# Substitutions in a nanobody directed at a STAS domain-containing protein

The target is a STAS domain-containing protein from Acidobacteriota.

Target sequence: MLTIGKRFEEAGAVTLSLAGKFSGGCIGELRRAIDAARRKHQQVVIDLGEVTLIDRPCLQFLADQIRRDIKLVNCPEYIQPWICRESSG

Starting nanobody, numbered sequentially along the chain: QVKLEESGGGLVQAGGSLRLSCAASGSISGINEVGWFRQAPGKEREFVADIEISTGRAYYADSVKGRFTIYRDNYKNTVYLQMNSLKPEDTAVYYCNAWDDENVEEYWGQGTQVTVSS

Folding the sequences together gives this model.
């Protein structure tokens, strides 16, 4: 199960902290949170530090969001090569 | 279920002031952001202001910064937008917006008209 926490940062940024399993069924919730923040012209940062599992559809979703100016922090080592490859392609 | 009810809109002369209210009711325990958007005829809906309920921290679109103030009532489930030094460009339907942290959901009011004449 994925938990999404939200925290306001300085300079109009918002951090979405993900915890648990990020699987395809959870993309909808994350998309709603991202879209709401974007409507408010907030810079979105996604914190992956507490994520225990990510499947391929979710990796693709994150790569798509990076192309749309979303920042990722605390990426687990096992996904960093995937994220770089997806975002550069 | 969350309901948002806006009030306080109307007609005002340029340079004047209005205060909008957004009253929230229903299952509101997870609501931690309330804000305002506006939509002028023929334009896309645009962000105006937002407040984080738990902290009272607010932020504003550049076009209204210094003229508008968003704040919450400590005893009611109501958020206000004080609009000062109004310009004809502020004419729009103003919509209240709320974000529920628990359910990861967004809610909208039906809107209130603000018209600023020159």
């Amino acid at each position: 199960m994925l938990t999404i926490g939200k925290r306001f940062e300085e300079a109009g940024a918002v951090t979405l902290s993900l915890a648990g399993k990020f699987s395809g069924g959870c993309i909808g919730e994350l998309r709603r949170a991202i879209d709401a923040a974007r409507r408010k012209h907030q810079q979105v940062v996604i914190d992956l530090g507490e994520v225990t599992l990510i499947d391929r559809p979710c990796l693709q979703f994150l790569a798509d969001q990076i192309r749309r100016d979303i920042k990722l922090v605390n990426c687990p080592e096992y996904i960093q090569p995937w994220i770089c490859r997806e975002s550069s392609g | 279920q969350v309901k948002l009810e806006e009030s306080g809109g109307g007609l005002v002369q340029a340079g004047g002031s209005l205060r909008l209210s957004c009253a929230a009711s229903g299952s509101i325990s997870g609501i931690n952001e309330v804000g305002w958007f506006r939509q002028a005829p023929g334009k896309e809906r645009e962000f105006v202001a937002d407040i984080e309920i738990s902290t009272g921290r607010a932020y504003y679109a550049d076009s209204v910064k210094g003229r508008f103030t968003i704040y919450r009532d400590n005893y009611k489930n109501t958020v206000y937008l004080q609009m000062n030094s109004l310009k004809p460009e502020d004419t729009a339907v103003y919509y209240c917006n709320a974000w529920d942290d628990e359910n990861v959901e967004e809610y909208w009011g039906q809107g209130t008209q603000v018209t600023v004449s020159s």

However plausible, all structures and binding effects described here are computed predictions, not measurements.

## Round 1

D to N at position 101, in CDR3, is a predicted gain for binding. The aspartate only grazes target K6, whereas the asparagine rests against it and hydrogen-bonds to its backbone. An amide can donate a hydrogen bond, which probably suits this strand. The variant becomes the parent.

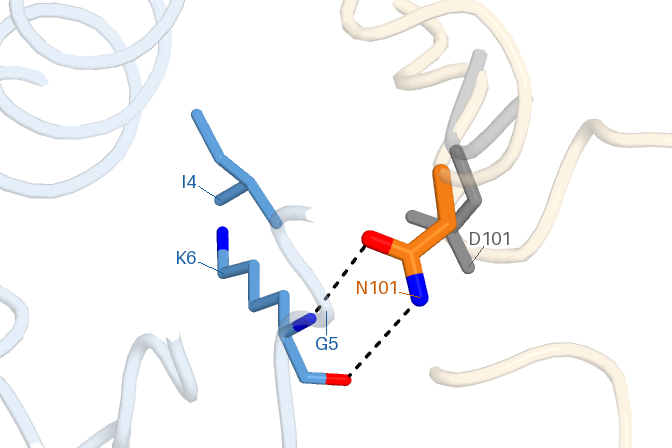
D to N at position 101, with the old side chain gray, the new one orange and target I4, G5 and K6 blue. In every panel, a dashed line is a polar contact in that particular model; only those that persist from model to model count as bonds in the text.

## Round 2

Relative to the parent, N to P at position 101 with N to S at position 103 makes a far poorer predicted binder. No reliable complex emerges. Proline removes the amide beside target K6 and constrains the loop, but the loss of binder N103, which skims target E29 and R32, may also contribute.

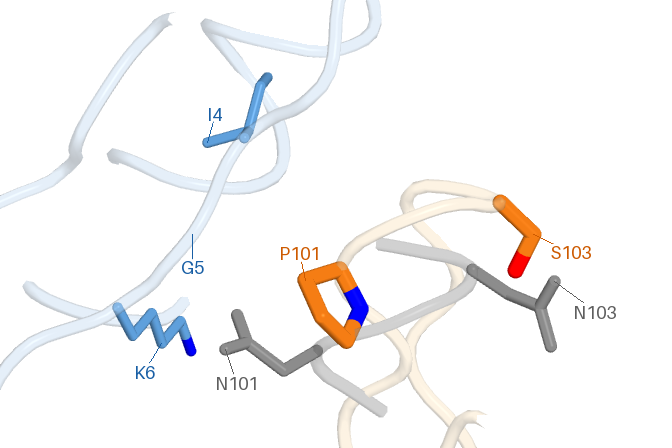
N to P at position 101 and N to S at position 103, with target I4, G5 and K6.

## Round 3

For R to K at position 57 with V to F at position 104, predicted binding is much lower. In the parent, R57 of CDR2 meets target F8 and the E9 backbone, while V104 of CDR3 meets target E29 and R32. The variant cannot be placed confidently, leaving the cause unresolved.

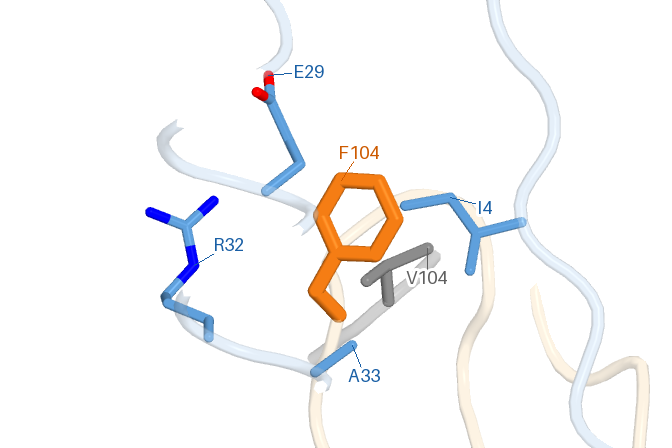
V to F at position 104, with target I4, E29, R32 and A33.

## Round 4

The variant with N to D at position 32 and D to T at position 50 looks like a better binder than the parent in the model. In CDR1, D32 turns a marginal contact with target K6 into a salt bridge. In CDR2, T50 stays against target K40 but gives up a salt bridge. Binder N101 also shifts its hydrogen bond to the target I4 backbone. Neither substitution can be credited alone, and both carry forward.

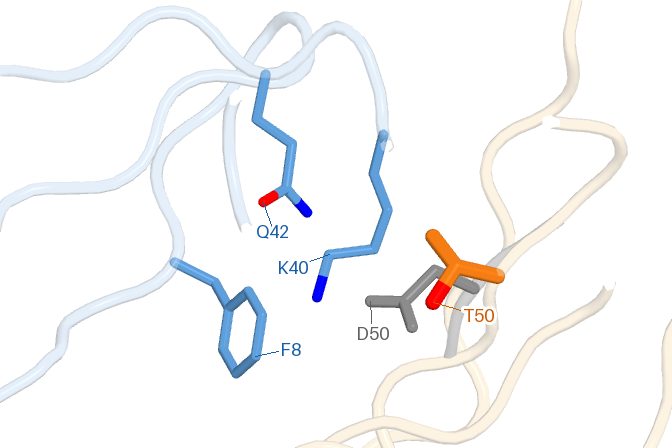
D to T at position 50, with target F8, K40 and Q42.

## Round 5

G to S at position 30 with V to Y at position 104 is predicted to be binding-neutral. Binder position 30 has no stable contact either way. The tyrosine keeps the valine's contacts and adds packing and a backbone hydrogen bond at target I4. These additions bring no evident net benefit, and the parent stays.

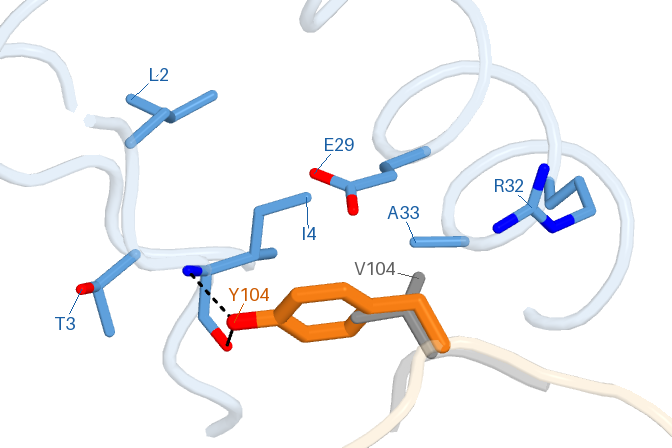
V to Y at position 104, with target I4, E29 and R32.

## Round 6

Relative to the parent, E to I at position 52 with N to S at position 103 gives a poorer predicted binder. Binder position 52, in CDR2, still lies against target F8, and position 103 remains peripheral. Binder E105 gains a salt bridge to target R32, but binder D32 and N101 lose their polar links to target K6 and I4, suggesting a shifted fit.

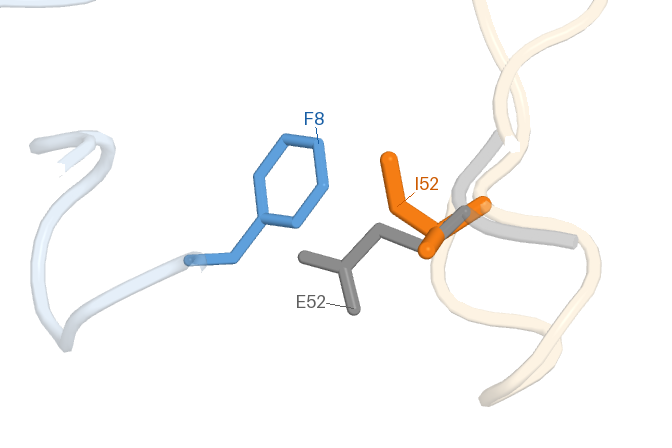
E to I at position 52, with target F8.

## Round 7

For E to V at position 52, computed binding is lower. Contact with target F8 persists, but binder D32 again loses its salt bridge, and binder N101 bonds to the target backbone at K6 instead of I4. Valine and isoleucine are both β-branched, a shape that may fit poorly here.

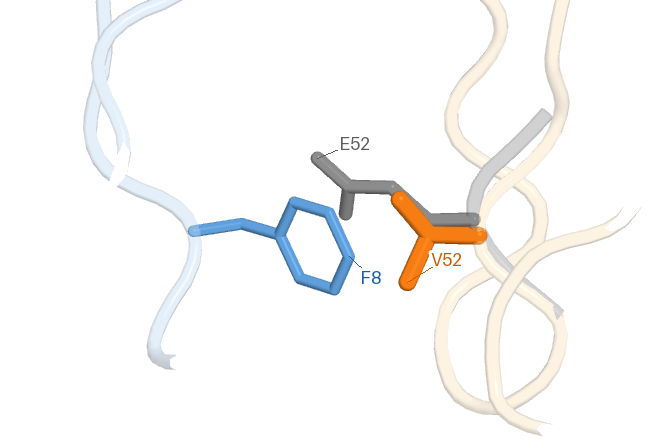
E to V at position 52, with target F8.

## Round 8

The variant with D to N at position 32 and E to D at position 33 looks neither better nor worse in predicted binding, and is not kept. Binder position 32 loses its salt bridge, but the shorter D33 still pairs with target K6 and K40. New CDR2 contacts with target F8 may compensate.

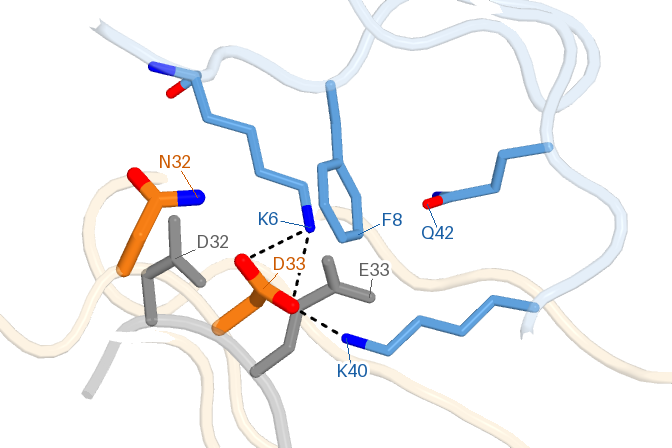
D to N at position 32 and E to D at position 33, with target K6, F8, K40 and Q42.

## Round 9

N to D at position 101 with E to D at position 106 is a large predicted loss for binding. No dependable pose results. The pair removes the amide that bonds to target I4 and shortens the CDR3 acid that pairs with target R39, and either could matter.

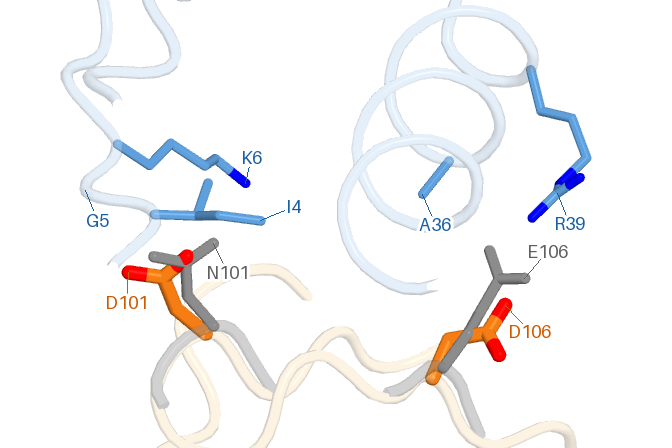
N to D at position 101 and E to D at position 106, overlaid on the parent's pose, with target I4, K6, A36 and R39.

## Round 10

Relative to the parent, Y to G at position 59 with E to D at position 106 yields a much poorer predicted binder. Its placement is uncertain. The parent's Y59 only brushes target G12 and H41, so suspicion falls on the shortened reach toward target R39, although glycine could also loosen CDR2.

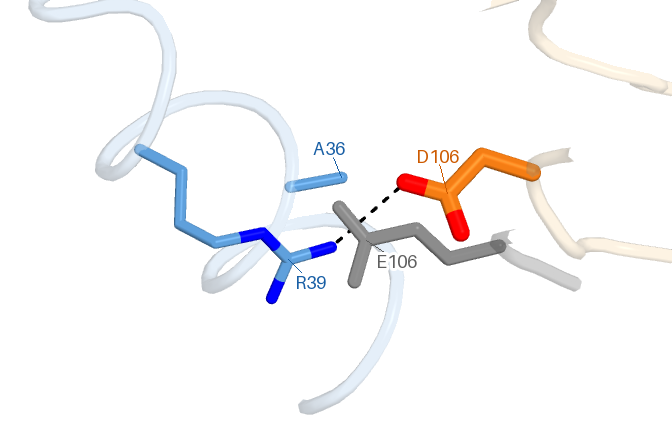
E to D at position 106, with target A36 and R39.

## Round 11

For E to A at position 52, predicted binding is steady, and the parent is retained. Alanine still touches target F8, and binder Y59 gains a hydrogen bond to the target E9 backbone. The charge at position 52 therefore seems dispensable, which supports shape as the problem with valine and isoleucine.

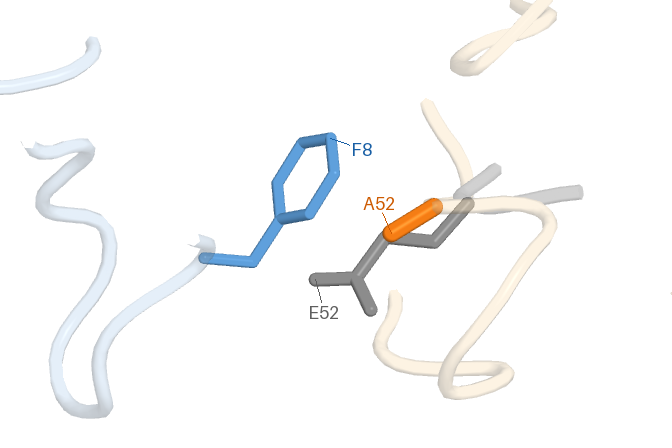
E to A at position 52, with target F8.

## Round 12

The variant with I to T at position 28 and V to Y at position 104 is modelled as a better binder, and becomes the parent. The tyrosine again spans target I4 and E29, bonding to the I4 backbone. Binder E33, N97 and E105 gain contacts with target H41, K40 and R32, respectively. Position 28, in CDR1, has no lasting contact before or after, yet the same tyrosine brings no net gain in round 5, so the contacts do not settle the credit.

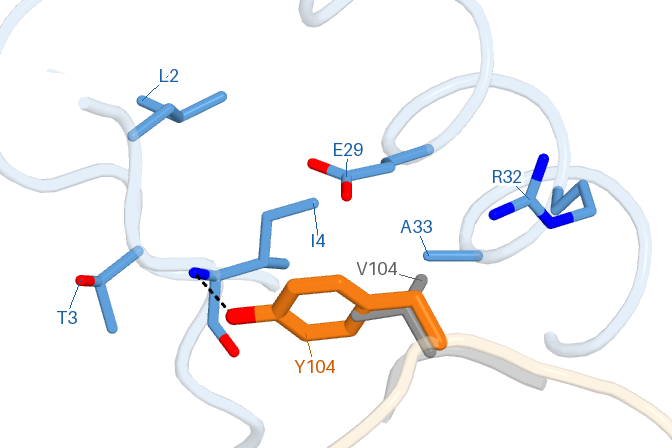
V to Y at position 104, with target I4, E29 and R32.

## Round 13

D to L at position 32 with Y to L at position 104 is a predicted loss for binding. Both leucines maintain packing, and L32 also reaches target F8. However, the salt bridge to target K6 and the hydrogen bond to target I4 disappear from these positions, suggesting that nonpolar contact is an inadequate replacement.

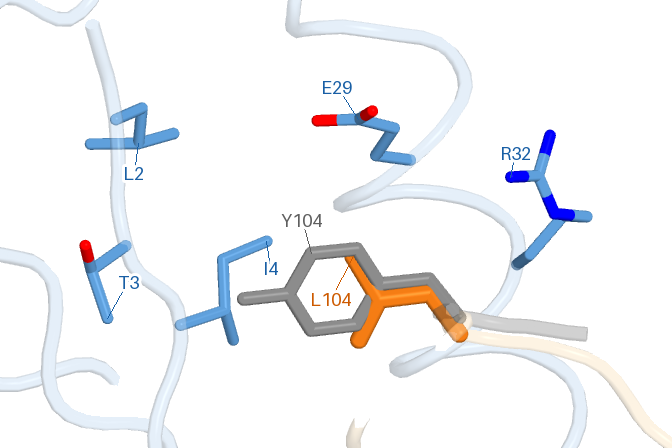
Y to L at position 104, with target I4, E29 and R32.

## Round 14

Relative to the parent, E to Q at position 106 makes a far poorer predicted binder. The glutamate lies against target A36 and pairs with R39 on the same helix, while the variant finds no convincing pose. Glutamine is similar in size but neutral, so the charge appears to be important.

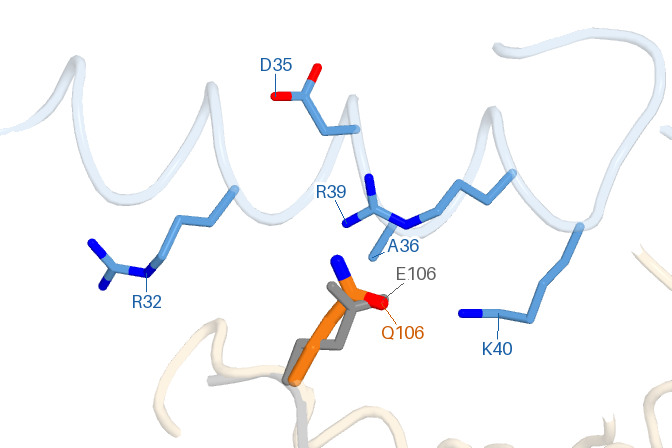
E to Q at position 106, overlaid on the parent's pose, with target A36, R39 and K40.

## Round 15

For D to T at position 32 with Y to K at position 104, expected binding is much lower. The pair removes an acid facing target K6 and the ring lying on target I4 and E29. A more positive binder may suit this largely basic site poorly, but there is no trustworthy complex to confirm it.

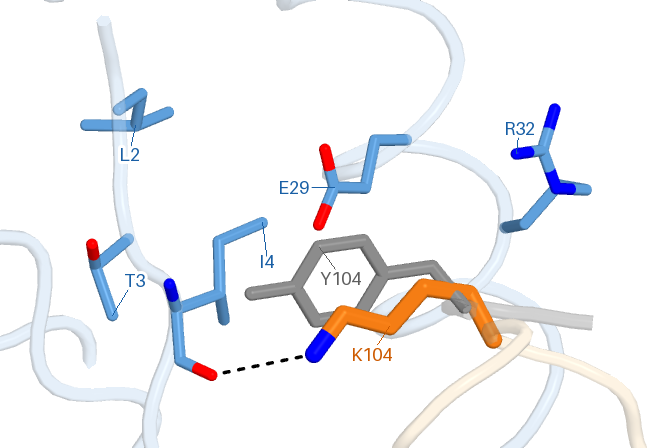
Y to K at position 104, with target I4, E29 and R32.

## Round 16

The variant with E to N at position 33 and T to D at position 50 looks like a far worse binder in the model. Its binding geometry is unresolved. Earlier parents accommodate D50 beside target K40, so the likelier cause is losing E33, which pairs with target K6 and touches target F8, K40 and H41.

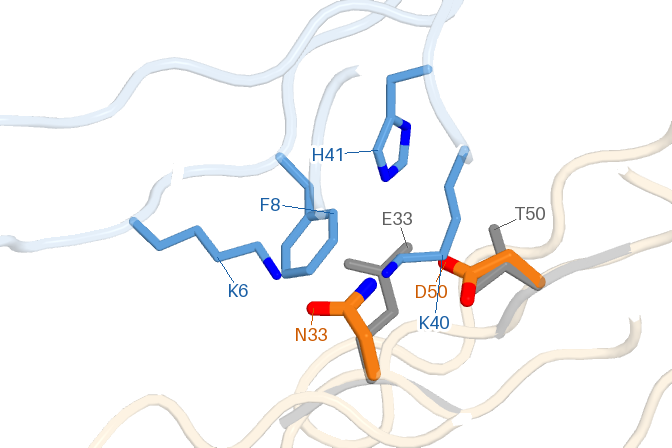
E to N at position 33 and T to D at position 50, overlaid on the parent's pose, with target K6, F8, K40 and H41.

## Round 17

N to R at position 101 is a large computed loss for binding. The asparagine fits against target K6 and bonds to the I4 backbone, whereas the variant has no reliable placement. Arginine is probably too long here, and may repel the lysine.

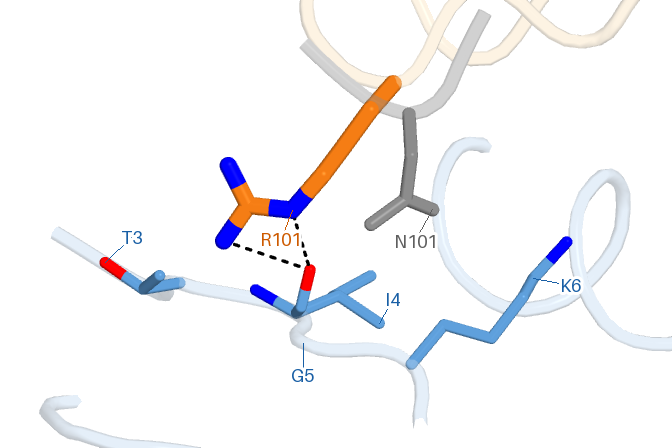
N to R at position 101, with target T3, I4, G5 and K6.

## Round 18

Relative to the parent, N to S at position 103 with Y to H at position 104 produces a far poorer predicted binder. Serine, like asparagine, only skims target R32. Histidine keeps the packing against target I4 and E29 but lacks the hydrogen bond to I4, and CDR1 loses contacts with target K6 and H41. The shorter ring may be responsible, although every variant containing S103 also fares worse.

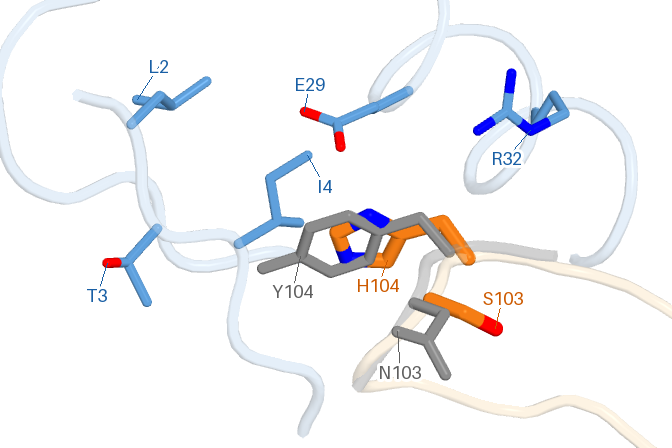
N to S at position 103 and Y to H at position 104, with target I4, E29 and R32.

## The resulting design and the target's preferences

The best design comes from round 12 and is predicted to bind far better than the start, with a confidently modelled interface. It carries T28, D32, T50, N101 and Y104.

Final sequence: QVKLEESGGGLVQAGGSLRLSCAASGSTSGIDEVGWFRQAPGKEREFVATIEISTGRAYYADSVKGRFTIYRDNYKNTVYLQMNSLKPEDTAVYYCNAWDNENYEEYWGQGTQVTVSS

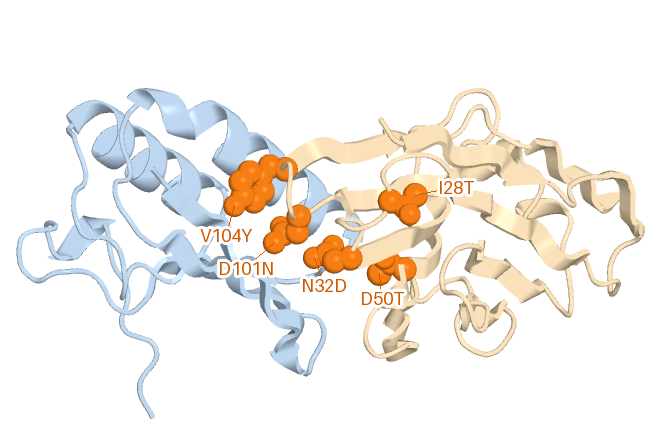
The final complex, with the target pale blue, the binder pale orange and side chains that differ from the start as orange spheres.

The predictions favor acids facing the target's basic residues: binder D32 and E33 at target K6, binder E105 at target R32 and, most clearly, binder E106 at target R39. They also favor hydrogen-bond donors that reach the target I4 backbone, namely a compact asparagine at position 101 and, on less direct evidence, tyrosine at 104. Binder F37, F47, W99 and W108 provide aromatic packing along the target helix, though they are never varied, and T50 sits against target K40.

The predictions disfavor neutralizing binder E106, placing arginine at 101 and placing valine or isoleucine at 52, where alanine is tolerated. Paired substitutions also caution against shortening E106, removing the acid at 33, introducing serine at 103 and replacing Y104.